Our target is the UPF0125 protein FPL11_09095, from Gammaproteobacteria: MAADHRHGPDDWIDVEVAYARPDRQWLIALRVQAGTTARAAVEQSGLLDDIPELDIDAAGVGIFAEPVSAETPLAPGDRVEVYRPLQIDPKAQRRHRARAQRQAQKR

Our starting antibody Fv, numbered sequentially along each chain, is: VH: QVQLVQSGAEVKKPGASVKVSCKASGYTFTSSAIHWVRQAPGQGLEWMGRIDTNGGGAKYAPRLQDRVTMTRDTSTSTVYMELSSLRSEDTAVYYCARHLLSSLAYWGQGTTVTVSS VL: DVVMTQSPLSLPVTLGQPASISCKSSQSLVVLDVFIFLNWFQQRPGQSPRRLIYWLSNRDSGVPDRFSGSGSGTDFTLKISRVEAEDVGVYYCMQSLQALLTFGQGTRLEIK

Modelled complex:
């Protein structure tokens, strides 16, 4: 058992993922393995299940209010902030998705 | 329960160094960063820096950066703060604190360091 | 660095009366338009600091509901609805927007 240190309890770190829209906020505490990137923490947080249209590469991320690469490895206590690339009217965004879904179903 | 237990009081001469320890228990040591904060007599709180208890990297307050070193020992769940080239202005109580929820959730009991000429 | 400025620095209050402590930051503590990483700590005489409030208005475990935090962008307030004898001490605000943390100067609360 000492030979397999890759997934021991001491390899987990506490981090946070934050995202907001005008109508809703997410501030998610989670535990991730040491070496987890900002991107991976956003994915593991469940944020993208709530917001499937969110594109991390287009949005960009920060840590403690400073922009960083999504590939930045996290340290214990890091707060990852997911930006919005443009402020899009939520009703217009829902209409756009509904329209794209109807076009995909034309077959 | 979470505890941060610090080493005992120190009396030092100007120009010496001091190394204060902070032993953590009650949580996974490598999951949370530890901060150091000091308080001169009758004065407020001054942040000194933080240490990543997993990777061992640290970030220091710019005013102390050239004199402070923070290290950790995962085998004993202990962090250390070493301050060199001591001056009388370094007389203070030194606290360690656990990073949690973008804040300083738990604090050690403090370590008094007296620098007397 | 974000400078945190408290007022008043000394606050004598009558037992049972409300108290209010102001904290101002040199820049906005808002991130993502809504999150405010502003904290309040209490230091009773002879003791270590104790967290009272985190994320602007969230009371820490075991903190009485007579304590409340509020504010916007750069202006923050800690309120005690009815001061009790055990509330004597020094109160500090702290920003945790950035990795480099900074504290206010402290407000010493005394019962007169």
């Amino acid at each position: 058992m000492a030979a397999d240190h890759r997934h021991g309890p001491d390899d987990w770190i506490d981090v946070e993922v934050a995202y907001a829209r005008p109508d809703r906020q997410w501030l998610i505490a989670l535990r991730v393995q040491a070496g987890t990137t900002a991107r991976a923490a956003v994915e593991q947080s469940g944020l993208l299940d709530d917001i499937p249209e969110l594109d991390i590469d287009a949005a960009g991320v920060g840590i403690f209010a400073e922009p960083v690469s999504a590939e930045t490895p996290l340290a214990p206590g890091d707060r990852v902030e997911v930006y919005r690339p443009l402020q899009i009217d939520p009703k217009a965004q829902r209409r756009h998705r509904a329209r794209a879904q109807r076009q995909a179903q034309k077959r | 329960q979470v505890q941060l237990v610090q080493s005992g009081a120190e009396v030092k001469k100007p120009g010496a160094s001091v190394k204060v320890s902070c032993k953590a228990s009650g949580y996974t040591f490598t999951s949370s960063a530890i901060h150091w904060v000091r308080q001169a007599p009758g004065q407020g709180l001054e942040w000194m820096g933080r240490i990543d208890t997993n990777g061992g990297g640290a970030k220091y307050a710019p005013r102390l950066q050239d004199r402070v070193t923070m290290t950790r020992d995962t085998s004993t769940s202990t962090v250390y703060m070493e301050l060199s080239s001591l001056r009388s202005e370094d007389t203070a109580v030194y606290y360690c604190a656990r990073h949690l929820l973008s804040s300083l959730a738990y604090w050690g009991q403090g370590t008094t360091v007296t620098v007397s000429s | 660095d974000v400078v945190m400025t408290q007022s008043p620095l000394s606050l004598p209050v009558t037992l049972g009366q409300p108290a209010s402590i102001s904290c101002k930051s040199s820049q906005s503590l808002v991130v993502l338009d809504v999150f405010i990483f502003l904290n309040w700590f209490q230091q009773r005489p002879g003791q270590s600091p104790r967290r009272l409030i985190y994320w602007l208005s969230n009371r820490d475990s075991g903190v009485p509901d007579r304590f409340s935090g509020s504010g916007s962008g750069t202006d923050f307030t800690l309120k005690i609805s009815r001061v009790e004898a055990e509330d004597v001490g020094v109160y500090y605000c702290m920003q945790s927007l950035q990795a480099l943390l900074t504290f206010g100067q402290g407000t010493r609360l005394e019962i007169k």

Every structure and outcome here comes from computational prediction, with nothing measured.

We begin by mutating VH serine 32 to methionine. This CDR-H1 serine only grazes the target's Asp14 and Pro76. Following the mutation, predicted binding is enhanced, and this design becomes the incumbent, the one we build on. The methionine rests against target Gly77. Its longer reach probably outweighs some losses elsewhere, including the hydrogen bonds from VH Ser102 to target Glu16.

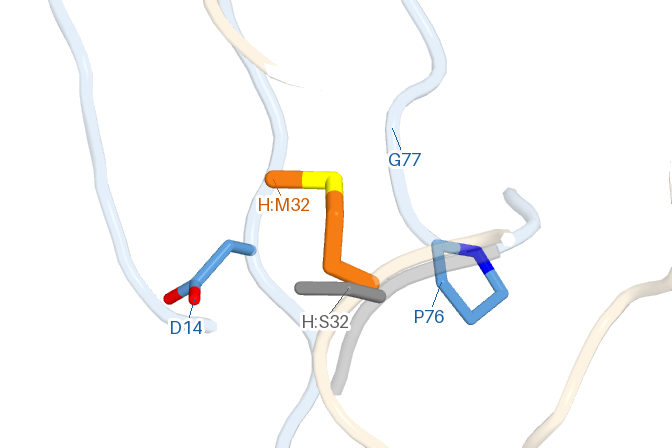
VH serine 32 (gray) to methionine (orange), with target Asp14, Pro76 and Gly77 (blue). Dashes in these pictures mark polar contacts in a single prediction; some don't hold up in repeat predictions, and the text doesn't count them.

Round two changes VH threonine 30 to methionine, VH serine 102 to glutamate and VL serine 96 to tryptophan. The threonine brushes target Trp12, Ile13 and Pro76, while both serines hydrogen-bond to target Arg79. Owing to these mutations, the modelled complex weakens sharply. The binder shifts, and neither methionine nor glutamate finds a stable partner, although the tryptophan keeps a backbone bond to Arg79. Losing the VH serine's bond may contribute.

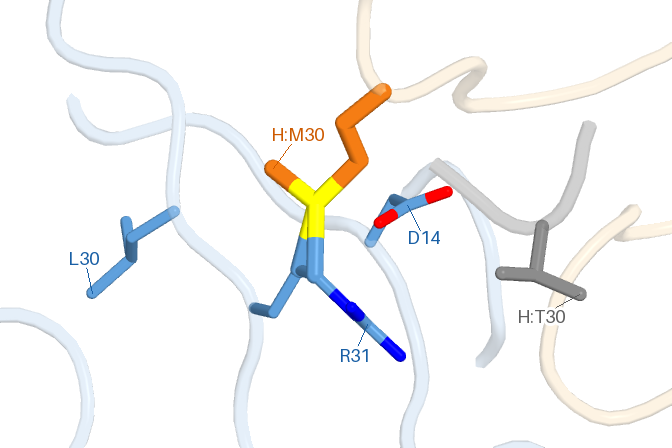
VH threonine 30 to methionine, the old binder overlaid on the new pose, near target Asp14, Leu30 and Arg31.

Next come VH arginine 50 to glycine and VL phenylalanine 35 to aspartate. The arginine forms a salt bridge with target Asp78, and the phenylalanine lies against target Ala18, Gln25 and Leu27. If we introduce both, we see far looser predicted binding. No reliable pose emerges, so we can only suspect the lost salt bridge, or a charge placed against a largely nonpolar patch.

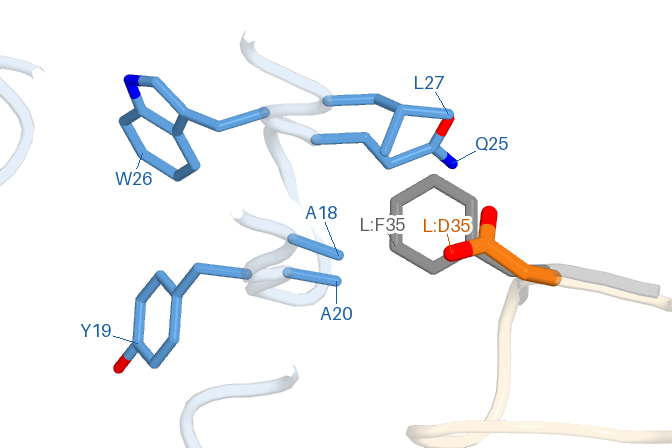
VL phenylalanine 35 to aspartate, overlaid on the earlier pose, with target Ala18, Gln25 and Leu27.

Round four takes VH asparagine 54 to isoleucine, VL valine 34 to tyrosine and VL serine 96 to alanine. The CDR-H2 asparagine bonds to target Asp11 and touches Ile13 and Pro76; the valine meets target Gln25, and the serine's backbone bonds to Arg79. For this variant, predicted affinity improves, and all three mutations carry forward. Isoleucine nestles against the asparagine's partners, and the other two positions keep theirs. More nonpolar contact at VH 54 may help, but we cannot apportion credit.

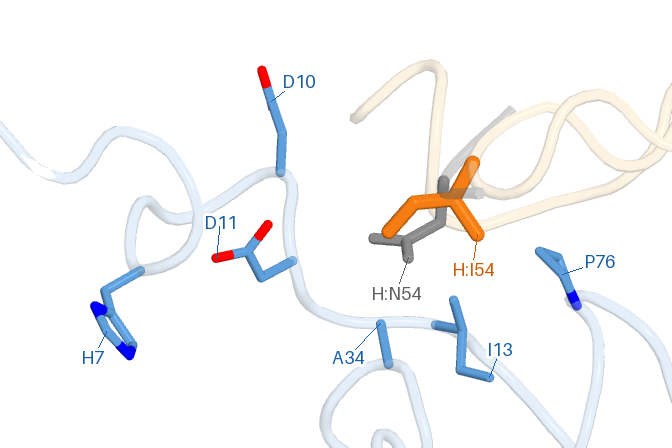
VH asparagine 54 to isoleucine, with target Asp11, Ile13 and Pro76.

Now we take VH isoleucine 54 to tyrosine, beside those same target residues, and VH leucine 101 to histidine, where the CDR-H3 backbone bonds to target Glu16. The binder bearing both is predicted to outperform the incumbent, and replaces it. Tyrosine keeps the packing, reaches target Ala34 and hydrogen-bonds to Asp11, whereas histidine only skims Glu16. The broad ring is the likelier contributor, though it is not tested alone.

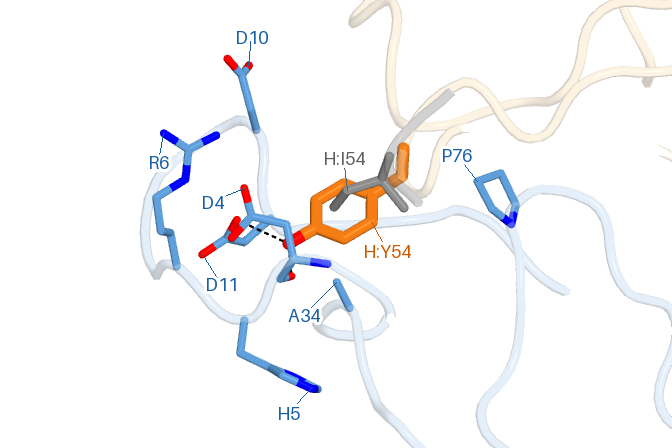
VH isoleucine 54 to tyrosine, with target Asp11, Ala34 and Pro76.

Round six looks at VH tyrosine 54 to arginine, VH histidine 99 to serine and VL tyrosine 34 to leucine. The tyrosines hold the contacts just described; the CDR-H3 histidine presses on target Phe64 and Gly77 and bonds to the glycine's backbone. The predicted call: greatly reduced binding. Arginine loses target Asp11 and Ile13, serine hardly reaches Gly77, and leucine moves to Ala20 and Glu81. Removing the two VH rings plausibly loosens the fit.

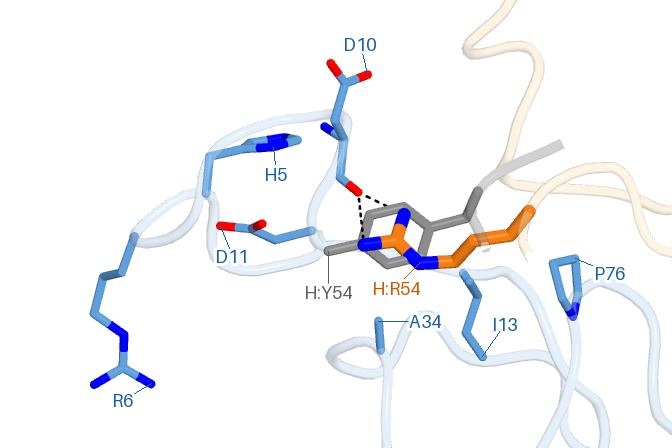
VH tyrosine 54 to arginine, with target Asp10, Asp11, Ile13 and Pro76.

Then we try VH threonine 30 to alanine, where the threonine now bonds to the backbone of target Asp10. Following this mutation, predicted binding is essentially unaltered, so the incumbent stays. Alanine touches target His7 instead, suggesting that the bond is dispensable.

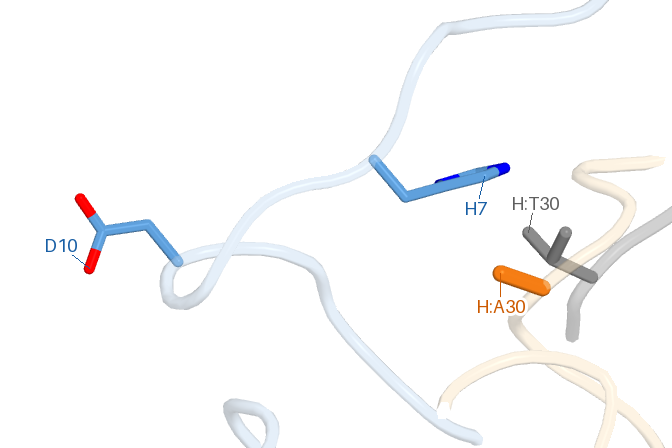
VH threonine 30 to alanine, with target His7 and Asp10.

Round eight combines VH tyrosine 54 to leucine, VH histidine 99 to aspartate and VL tyrosine 34 to valine. Their respective target partners include Asp11, Phe64 and Gln25. Owing to this trio, the modelled complex weakens. Leucine retains only Ala34 and aspartate scarcely meets Gly77, while valine still contacts Gln25. Again, the lost VH contacts look like the cause.

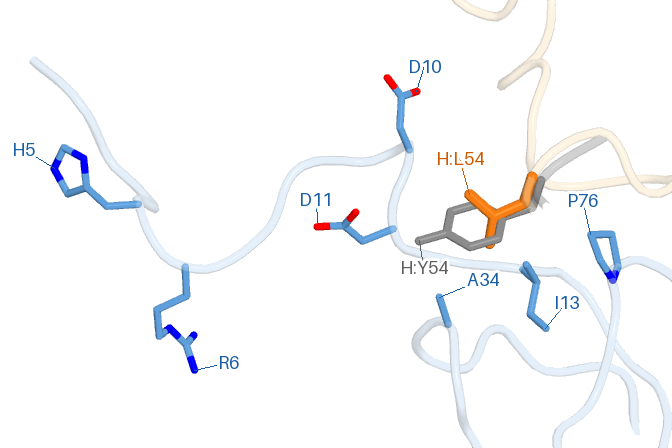
VH tyrosine 54 to leucine, with target Asp11, Ile13, Ala34 and Pro76.

Round nine brings VH serine 31 to lysine, VH histidine 99 to isoleucine and VL leucine 32 to isoleucine. On the target, the serine bonds to Asp14, the histidine holds Phe64 and Gly77, and the leucine covers Ala18, Tyr19, Glu81 and Tyr83. If we introduce these, we see looser predicted binding. The binder repositions, and both VH sites lose their partners. The VL isoleucine adds target Ala20 and Val82, apparently too little to compensate.

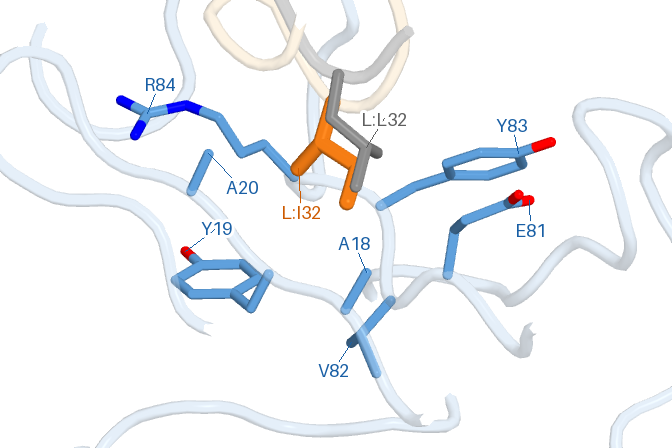
VL leucine 32 to isoleucine, with target Ala18 to Ala20 and Glu81 to Arg84.

In CDR-L3, we change VL alanine 99 to tryptophan, where the alanine touches target Phe64. For this variant, predicted affinity holds about steady, and we keep the incumbent. Tryptophan hydrogen-bonds to target Glu66 instead, while VH Tyr54 loses its bond to target Asp11, perhaps an even trade.

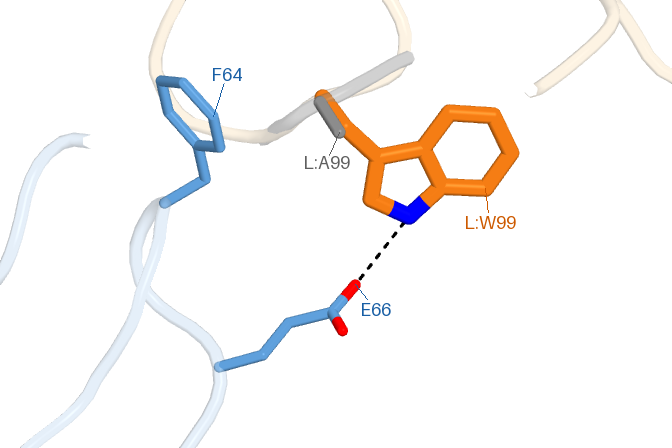
VL alanine 99 to tryptophan, with target Phe64 and Glu66.

Round eleven stays within VH: serine 31 to lysine, methionine 32 to leucine and histidine 99 to asparagine. Between them, the old residues engage target Asp14, Gly77 and Phe64. The binder bearing these is predicted to fall far short of the incumbent. Lysine keeps the backbone bond to Asp14 but sits near target Arg31, leucine turns to Asp14, and asparagine merely brushes Gly77. Charge repulsion and lost packing could both matter.

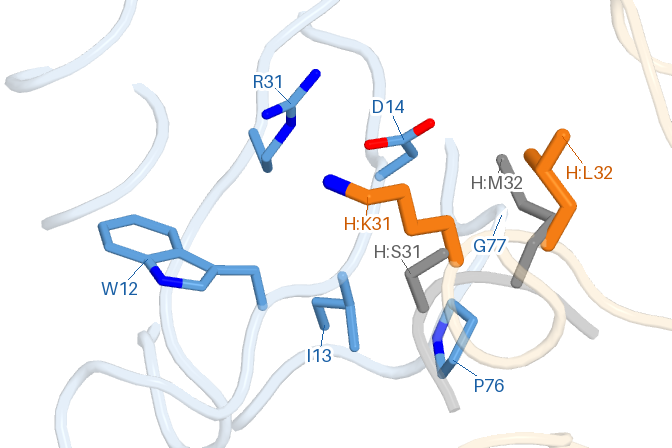
VH serine 31 to lysine and methionine 32 to leucine, with target Asp14, Arg31 and Gly77.

We look next at VH threonine 28 to arginine, a position in faint contact with target Asp10. The predicted call: little change in binding, so the threonine stays. Arginine bonds to the Asp10 backbone and leans on target Trp12; the contacts do not explain why this brings no gain.

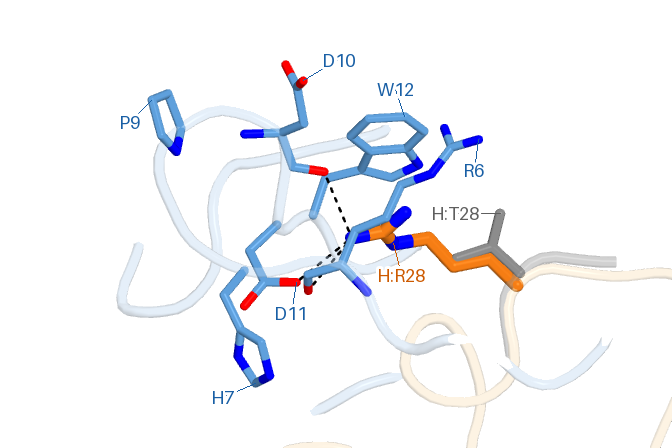
VH threonine 28 to arginine, with target Asp10 and Trp12.

Round thirteen is VL tyrosine 34 to serine, where the CDR-L1 ring rests on target Gln25. Following the mutation, predicted binding is about the same, and the incumbent stands. Serine hydrogen-bonds to Gln25, so polar contact can seemingly substitute for packing here.

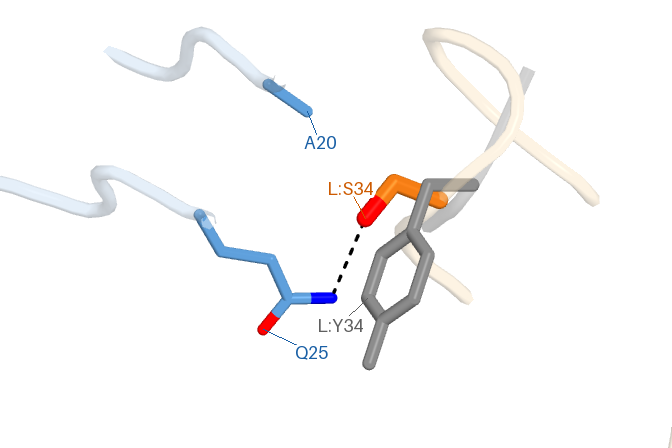
VL tyrosine 34 to serine, with target Ala20 and Gln25.

Now we pair VH tyrosine 54 to tryptophan with VL leucine 97 to alanine. The tyrosine spans target Asp11, Ile13, Ala34 and Pro76; the leucine touches target Ala65 and bonds through its backbone to Arg79. With these mutations, the modelled complex holds much as before, and neither is kept. Tryptophan gives up Ile13 and the Asp11 hydrogen bond but gains target His7, while alanine retains only the backbone bond. Another aromatic ring seems an adequate substitute.

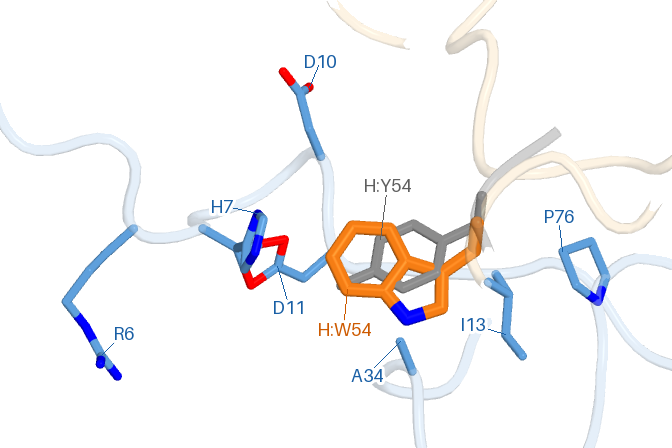
VH tyrosine 54 to tryptophan, with target His7, Asp11, Ile13, Ala34 and Pro76.

Round fifteen changes VH serine 102 to tryptophan, where the CDR-H3 serine bonds to target Arg79. If we introduce it, we see much looser predicted binding. Tryptophan contacts target Glu16, Leu27, Phe64 and Arg79, but the hydrogen bond is gone. Extra contact apparently cannot replace a small, well-placed polar group.

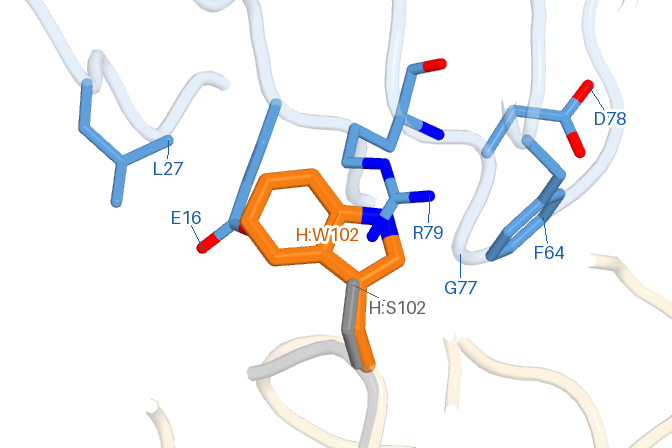
VH serine 102 to tryptophan, with target Glu16, Leu27, Phe64 and Arg79.

Round sixteen takes VH threonine 30 to tyrosine and VH tyrosine 54 to arginine. The old residues hydrogen-bond to target Asp10 and Asp11, respectively. For this variant, predicted affinity declines steeply. The new tyrosine finds no lasting partner, though arginine still touches target Asp11, Ile13 and Ala34. The binder shifts, parting VH Met32 from target Gly77 and VH His99 from target Phe64, which may explain the drop.

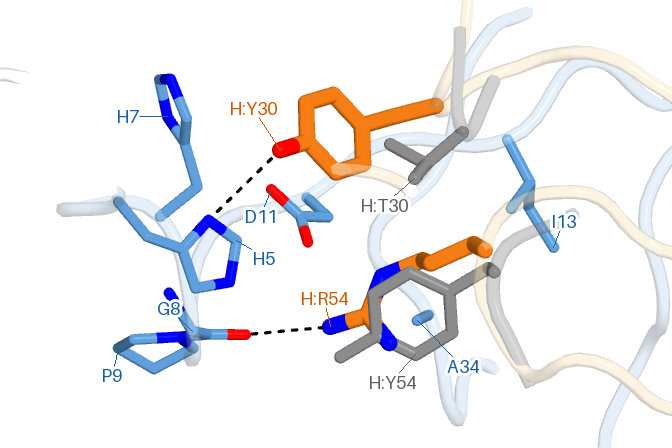
VH tyrosine 54 to arginine and threonine 30 to tyrosine, with target His7, Asp11, Ile13 and Ala34.

The best design is therefore the round-five incumbent, carrying VH Met32, Tyr54 and His101 with VL Tyr34 and Ala96. Its interface is confidently modelled, and it is predicted to bind far better than the start: VH: QVQLVQSGAEVKKPGASVKVSCKASGYTFTSMAIHWVRQAPGQGLEWMGRIDTYGGGAKYAPRLQDRVTMTRDTSTSTVYMELSSLRSEDTAVYYCARHLHSSLAYWGQGTTVTVSS VL: DVVMTQSPLSLPVTLGQPASISCKSSQSLVVLDYFIFLNWFQQRPGQSPRRLIYWLSNRDSGVPDRFSGSGSGTDFTLKISRVEAEDVGVYYCMQALQALLTFGQGTRLEIK

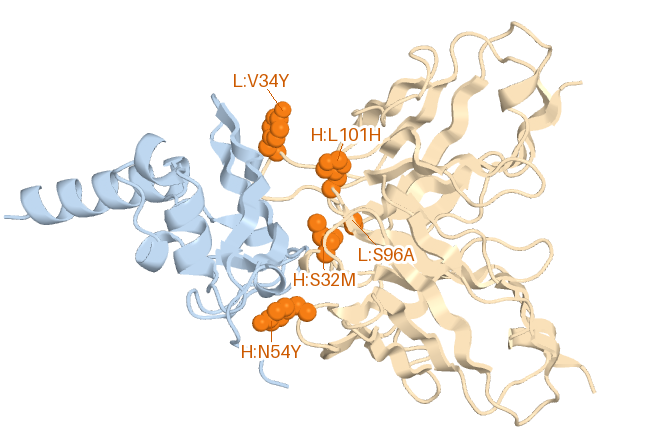
The final complex, with the target pale blue, the binder pale orange and side chains changed from the start as orange spheres.

So what does this target want? In VH, the predictions favor methionine at 32, reaching target Gly77, and an aromatic ring at 54, against target Asp11, Ala34 and Pro76. They favor keeping small, polar VH Ser102 beside target Arg79. VH Ser31 on target Asp14 and VH His99 on target Phe64 and Gly77 also look worth preserving, although they are only ever replaced alongside other mutations.

In VL, nonpolar Leu32 and Phe35 cover the target strand around Ala18, while positions 96 and 97 hold target Arg79 through their backbones. VL 34 and 99 tolerate quite different side chains.

The predictions argue against bulk at VH 102 and, less cleanly, against large residues at VH 30, positive charge at VH 31 or 54, and glycine at VH 50 combined with aspartate at VL 35.